Substitutions in a nanobody against a Halococcus phage repressor

The target is a phage repressor protein from Halococcus, possibly a single domain of it: MDYPILQFLADLDGYWIKPASMCLNLPYGRQAVASHCATLAEHGLVERHTDVAAYRIVEKGRAYLQNELSVEDLRETSDENDKDEDEDGDESG

The starting binder is a 121-residue nanobody: QVQLQESGGGLVQAGGSLRLSCAASGTTGIIPRMGWYRQAPGKEREFVAAIFINGNTRYADSVKGRFTISRDNAKNTVYLQMNSLKPEDTAVYYCAVLYVSPGSYIAYDYWGQGTQVTVSS

Computed backbone of the complex, before any changes:
Amino acid sequence: MDYPILQFLADLDGYWIKPASMCLNLPYGRQAVASHCATLAEHGLVERHTDVAAYRIVEKGRAYLQNELSVEDLRETSDENDKDEDEDGDESG
Amino acid sequence: QVQLQESGGGLVQAGGSLRLSCAASGTTGIIPRMGWYRQAPGKEREFVAAIFINGNTRYADSVKGRFTISRDNAKNTVYLQMNSLKPEDTAVYYCAVLYVSPGSYIAYDYWGQGTQVTVSS
């Protein structure tokens, strides 16, 4: 649930999105989405609007989304290739 | 105030094509996302495709490779090119947008009235 919500908000970076609007793209109920958004806000991955129940992704959330995608990709490839070490420290990131 | 007008629906034989259009008017702000949804008789409304202002697109698995969404920002119009139509694609197709009025960054949903697509076998 967390990754679909974060990706949806990343595609709408800079805009405040209500849980009801997120449900249009996601196979989850409005209450479940709202609950998960509150949890993501507690972890600092999204920000809740001060006046309305709406959320937007923040930098930590964007970094988390990108890190999770990279970890999944690396996990799948590193098991077979004995990947060379020229970027193992990932000084780029 | 935001008004959506769908067009392009109709009756088509399986394997055929249709192109849906949805024009948004009354929009002085920004439309960060435009999308298409459908509802078959006796079923819940389901997501079909979306296009974001950043150019990213998303598709339901059932339509990937057959449907293409695009938008014309100058006309505030979204299109759905539907190819290789199947009887299972029969539904009322709804256009929906996220709209942000000037001076706000809060998005709200607006929906069209729908257009019928019927695919005969």

The site combines a helical surface, including target Phe8, Asp11, Leu12, Ser21, Leu24 and Asn25, with a loop running from Asp13 to Lys18. The binder's CDR3 pairs backbone to backbone with Trp16 in that loop. CDR1 lies against target Phe8, Tyr15 and Asn25, CDR2 covers Asp11 and its neighbours, and binder framework residues Tyr37 and Trp111 meet target Leu24. Numbering is sequential along each chain and follows no antibody scheme. Every structure and binding effect here is a computer prediction, not a measurement.

The first step is Y108D in CDR3, where Tyr108 rests against target Lys18. The variant ranks about level with the start, which remains the incumbent, or best design so far. Asp108 forms a salt bridge with Lys18, apparently an even exchange for the packing of the ring.

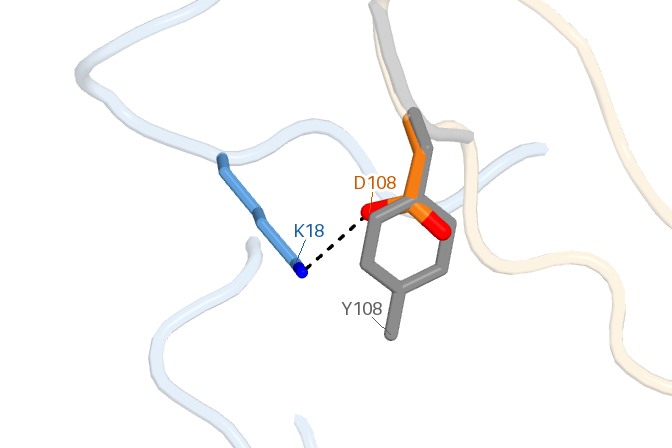
Y108D beside target Lys18, with the old side chain in gray, the new one in orange and the target in blue. Each close-up shows one of several predicted models, with close polar atoms joined by dashes; the text counts only contacts that most of the models share.

Step two is R33P in CDR1. Arg33 lies against target Phe8 and Asn25 and hydrogen-bonds to the latter. Predicted affinity falls sharply, and the substitution is dropped. The model cannot place this variant with confidence, so there are no new contacts to interpret. Proline lacks both arginine's reach and a backbone NH, and next to binder Pro32 it may distort the loop.

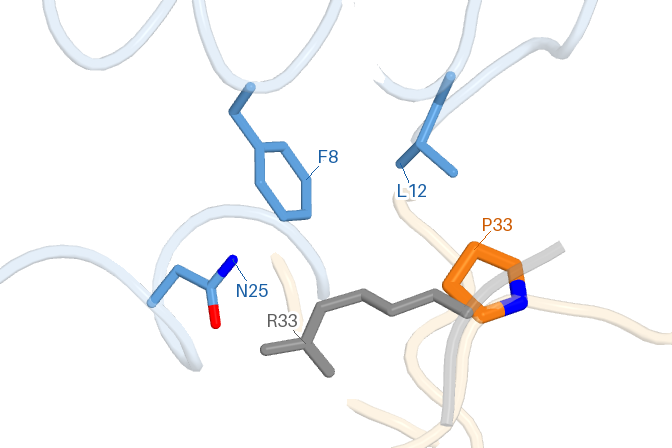
R33P laid onto the earlier design's pose, with target Phe8, Leu12 and Asn25.

Step three combines I106A, Y108W and D109Y in CDR3. Ile106 sits against target Trp16 and His49, Tyr108 meets Lys18, and Asp109 hydrogen-bonds to Ser21. The design ranks worse and is set aside. It adopts a different pose, in which Ala106 only grazes target Trp16, Ile17 and Ser21, and Trp108 grazes Asn25. Tyr109 lies on target Phe8 and hydrogen-bonds to Asp11, with a backbone hydrogen bond to Asn25. Shrinking Ile106 may remove an anchor, but the three effects cannot be separated.

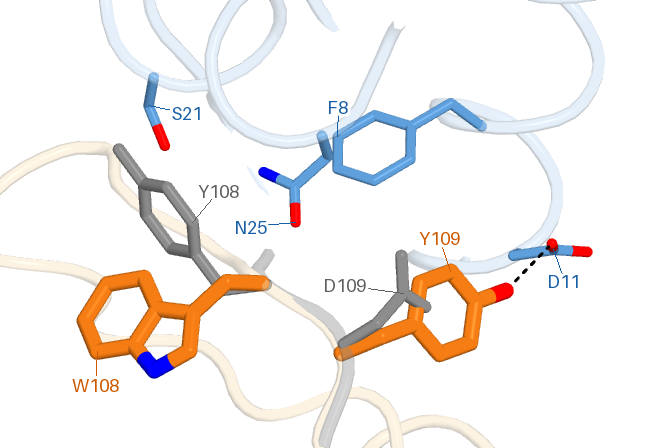
D109Y and Y108W with target Phe8, Asp11, Ser21 and Asn25, the old binder laid onto the new pose.

Step four pairs I30T in CDR1 with Y105R in CDR3. Ile30 only brushes target Tyr15, while Tyr105 packs against that ring and shares a backbone hydrogen bond with Trp16. The modelled interface improves, and both substitutions enter the incumbent. Thr30 still makes little contact. Arg105 keeps the backbone pairing and adds a hydrogen bond to the backbone of target Gly14. That bond may secure the edge of the loop, though neither substitution is tested alone.

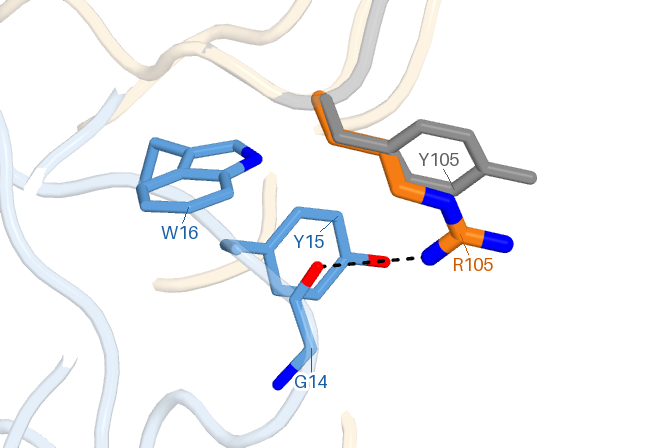
Y105R with target Gly14, Tyr15 and Trp16.

Step five repeats Y108D on the new incumbent, where Tyr108 still leans on target Lys18. Predicted affinity is essentially unchanged, so tyrosine stays. The salt bridge to Lys18 forms again, and binder Asp109 gains contact with target Leu24. The cost of drawing two charges away from water may cancel the benefit of pairing them.

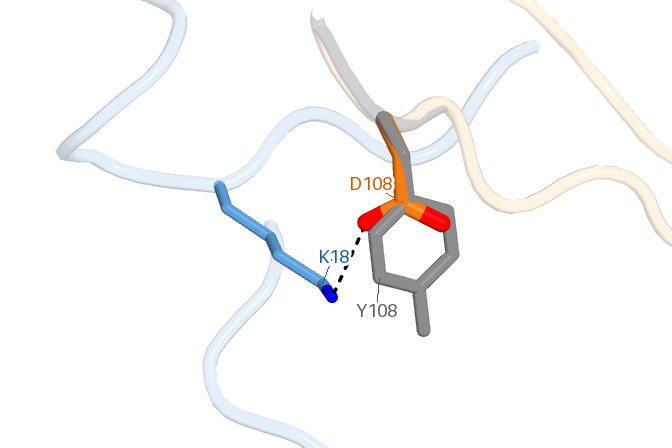
Y108D and target Lys18.

Step six is R33M, replacing the CDR1 arginine that touches target Phe8 and hydrogen-bonds to Asn25. This design ranks better and becomes the incumbent. Met33 gives up the hydrogen bond but packs against both residues, and binder Arg105 now rests on target Tyr15. A flexible, uncharged chain probably suits the surface beside Phe8, preserving nonpolar contact without partly burying a charge.

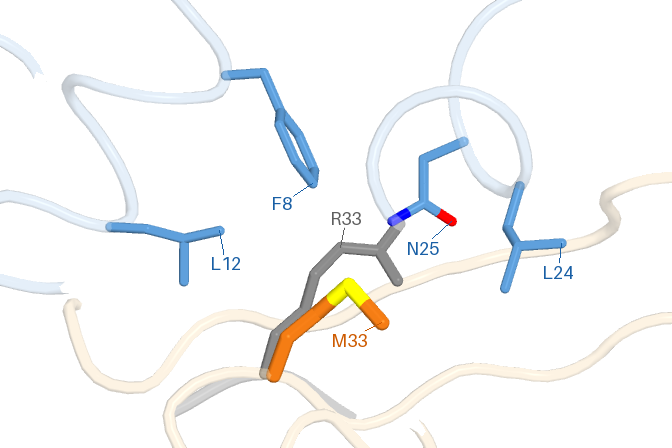
R33M among target Phe8, Leu12, Leu24 and Asn25.

Step seven makes T28S at a CDR1 position with no consistent target contact. The ranking hardly moves and the incumbent stands. Ser28 does not engage the target either, so the missing methyl group presumably has little to affect.

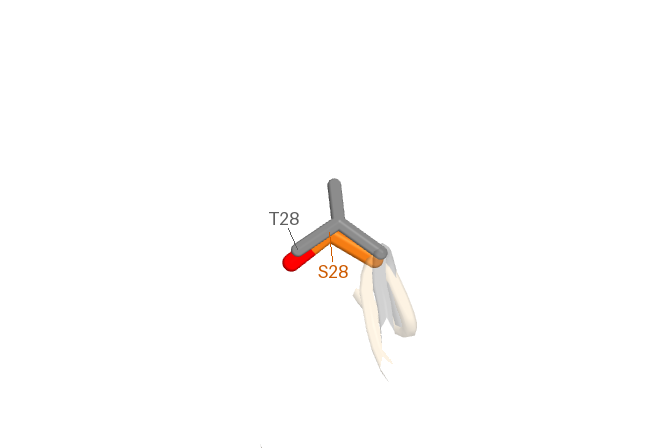
T28S, with no target residue near enough to be drawn.

Step eight joins P32W in CDR1 to F52N in CDR2. Pro32 touches target Tyr15, and Phe52 covers Phe8, Asp11 and Leu12. By the model, the variant is far less likely to bind, and neither substitution is kept. Trp32 reaches target Leu12 as well as Tyr15, and binder Leu98 gains contact with Leu24. Asn52, however, makes no lasting contact, and binder Asn54 and Asn56 lose their hydrogen bonds to Asp11. Removing the ring from a largely hydrophobic patch is a plausible cause, but the bulky tryptophan may contribute.

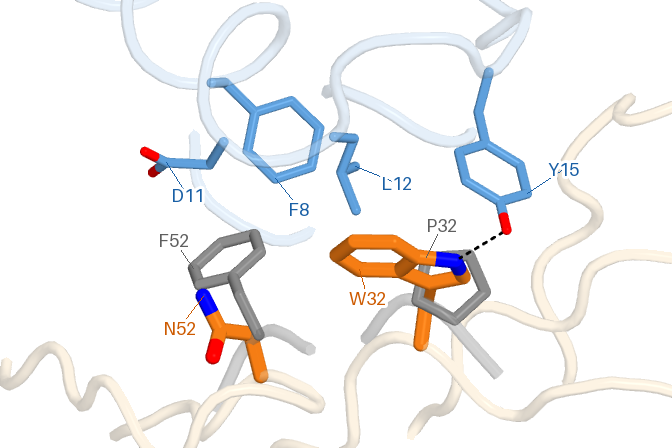
P32W and F52N with target Phe8, Asp11, Leu12 and Tyr15.

Step nine is I106L in CDR3, where the incumbent's Ile106 nestles against target Trp16, His49 and Val52. The two designs rank about equally, and isoleucine is retained. Leu106 holds Trp16 and Val52 but loses His49, and some contacts with target Asn25 and Asp11 lapse elsewhere. The position seems to accept either branching pattern in a hydrophobic side chain of this size.

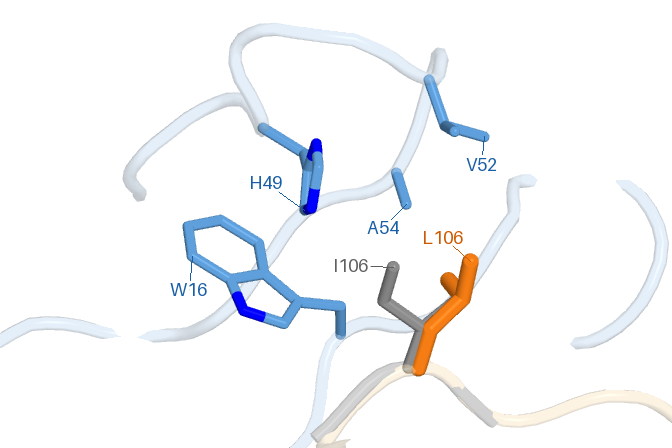
I106L with target Trp16, His49, Val52 and Ala54.

Step ten makes F52E alone, replacing the CDR2 ring that spans target Phe8, Asp11 and Leu12. Predicted affinity falls, so Phe52 stays. Glu52 touches only Asp11, bringing two negative charges together. Binder Asn54 and Asn56 lose their hydrogen bonds to that aspartate and framework Phe47 leaves target Asn25, although Tyr37 gains a hydrogen bond to the backbone of target Leu24. Repulsion and lost hydrophobic cover probably both matter.

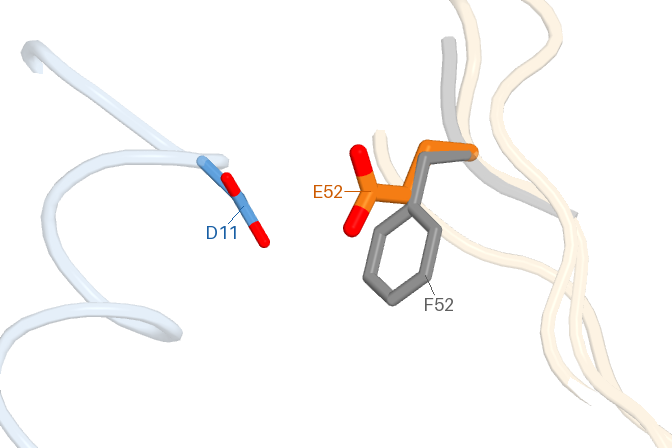
F52E beside target Asp11, the old binder laid onto the new pose.

Step eleven combines P32L in CDR1 with R105K and Y108H in CDR3. Pro32 and Arg105 both touch target Tyr15, Arg105 also pairs with the Trp16 backbone, and Tyr108 meets Lys18. The modelled interface deteriorates, leaving the incumbent in place. Leu32 and Lys105 preserve those contacts, while His108 scarcely reaches Lys18. Binder Leu98 gains packing with target Phe8 and Leu24, and Asn56 loses its packing with Asp11. These mixed changes point to no clear cause.

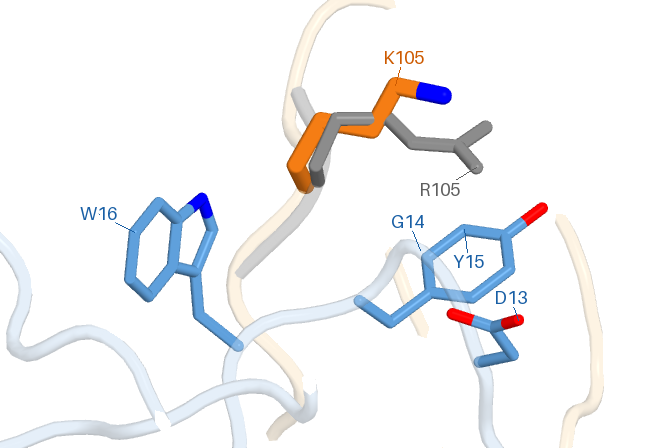
R105K with target Asp13, Gly14, Tyr15 and Trp16.

Step twelve is P32I, at the CDR1 proline that lies on target Tyr15. Predicted affinity holds steady, and the substitution is not adopted. Ile32 touches target Leu12 in addition to Tyr15, and binder Asn54 packs against Asp11. Proline's ring therefore seems dispensable, but the added contact brings no evident gain.

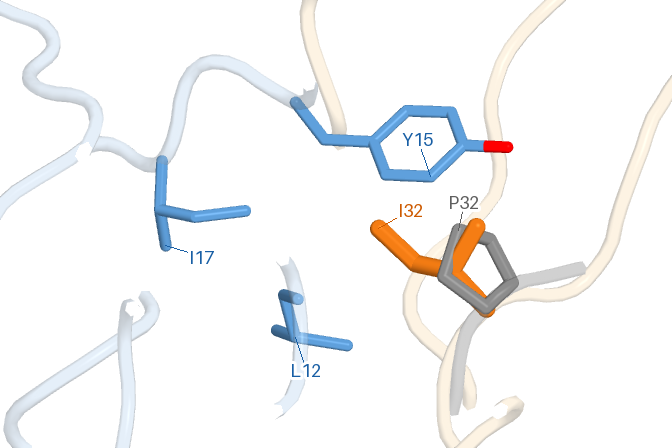
P32I with target Leu12, Tyr15 and Ile17.

Step thirteen makes N56Y in CDR2, where Asn56 both touches and hydrogen-bonds to target Asp11. The variant ranks alongside the incumbent and does not replace it. Tyr56 stays against Asp11, but the hydrogen bonds from binder positions 54 and 56 are gone. This suggests that losing those bonds is not enough to explain the results of the Phe52 variants.

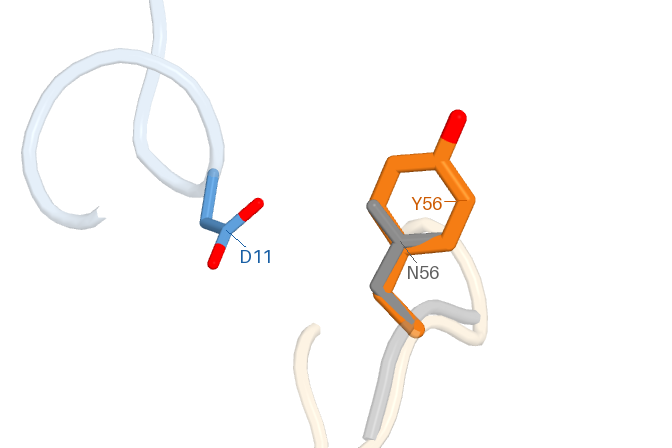
N56Y beside target Asp11, the old binder laid onto the new pose.

Step fourteen brings together M33H in CDR1 with R105I and Y108W in CDR3. Met33 contacts target Phe8 and Asn25, Arg105 lies on Tyr15 and pairs with the Trp16 backbone, and Tyr108 touches Lys18. The design ranks far worse and is discarded. His33 packs against and hydrogen-bonds to Asn25 but leaves Phe8. Ile105 meets target Trp16 and His49 without the backbone bond, and Trp108 finds no stable partner. Disturbing the helical and loop contacts together may account for the size of the loss, with no single substitution identifiable as the cause.

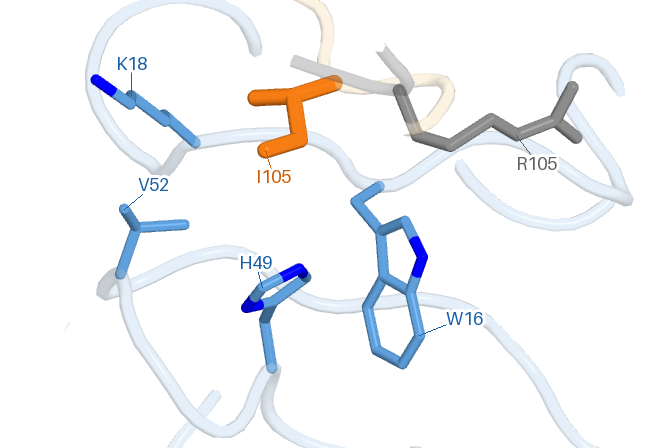
R105I with target Trp16, Lys18, His49 and Val52, the old binder laid onto the new pose.

Step fifteen combines T28S in CDR1 with Y108D and D109Y in CDR3. Thr28 has no regular partner, Tyr108 lies against target Lys18, and Asp109 hydrogen-bonds to Ser21 and touches Leu24. Predicted affinity rises, and all three pass into the incumbent. Ser28 remains unengaged, Asp108 forms its salt bridge with Lys18, and Tyr109 spreads over target Ala20, Ser21 and Leu24, while some contacts with Asn25 and Asp11 lapse. Since T28S and Y108D each change little alone, the new ring on the helix is the likeliest contributor. It may depend on its neighbours, however: D109Y is never tested singly, and it also appears in the poorer, differently posed design of step three.

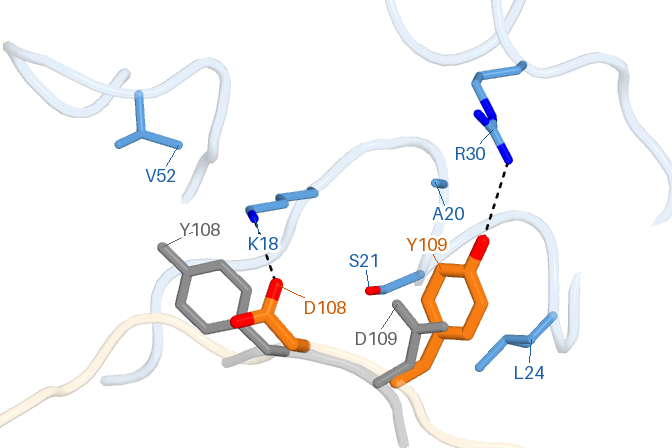
D109Y and Y108D with target Lys18, Ala20, Ser21 and Leu24.

Step sixteen is I53M in CDR2, where Ile53 just skims target Tyr15. The modelled interface deteriorates severely, and isoleucine stays. Met53 packs against Tyr15, and the lapsed contacts with target Asn25 and Asp11 return. Against that, binder Arg58 loses its contact with target Gln7 and its salt bridge with Asp11, and Tyr109 slips off target Ala20. The branched isoleucine may help shape CDR2, but the contacts alone do not explain so large a fall.

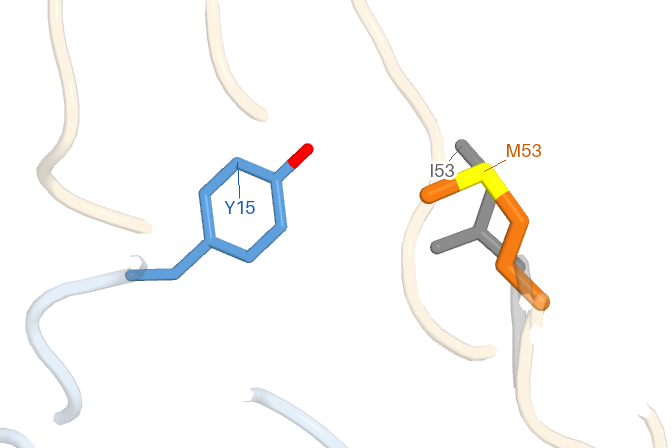
I53M beside target Tyr15.

The best design overall comes from step fifteen, carries T28S, I30T, R33M, Y105R, Y108D and D109Y, and ranks far better than the start, with a confidently predicted interface: QVQLQESGGGLVQAGGSLRLSCAASGTSGTIPMMGWYRQAPGKEREFVAAIFINGNTRYADSVKGRFTISRDNAKNTVYLQMNSLKPEDTAVYYCAVLYVSPGSRIADYYWGQGTQVTVSS

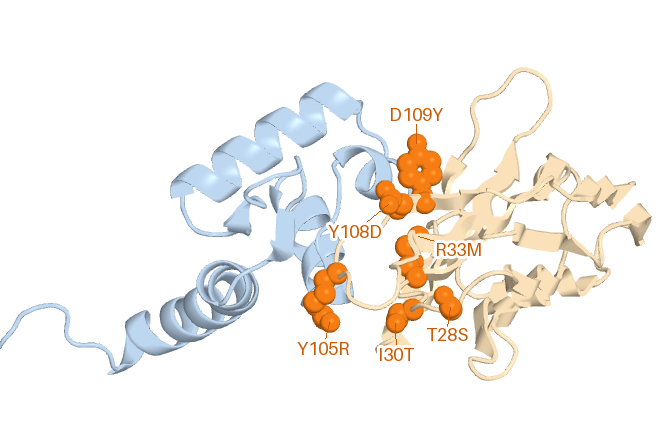
The whole final complex, with the target in pale blue, the binder in pale orange and side chains that differ from the start as orange spheres.

The predictions favor a binder that covers the target's helices with nonpolar side chains while CDR3 pairs with the Trp16 backbone through positions 105 and 107. On the helices, that means Phe52 over target Phe8 and Leu12, a flexible, uncharged Met33 beside Phe8, and Tyr109, accompanied by Asp108, joining framework Tyr37 and Trp111 around target Leu24. Along the loop, they favor isoleucine or leucine at binder position 106, and Arg105 as introduced with Thr30. Binder Arg58 and Asp108 complement target Asp11 and Lys18, although the latter salt bridge offers no predicted gain alone. Serine at binder position 28, isoleucine at 32 and tyrosine at 56 are tolerated. The predictions argue against proline at 33, an acidic residue at 52 and methionine at 53. Less certainly, because they appear only in combinations, Asn52, His33, Ile105, Ala106 and Trp108 are also best avoided in the binder, as is the trio of Leu32, Lys105 and His108.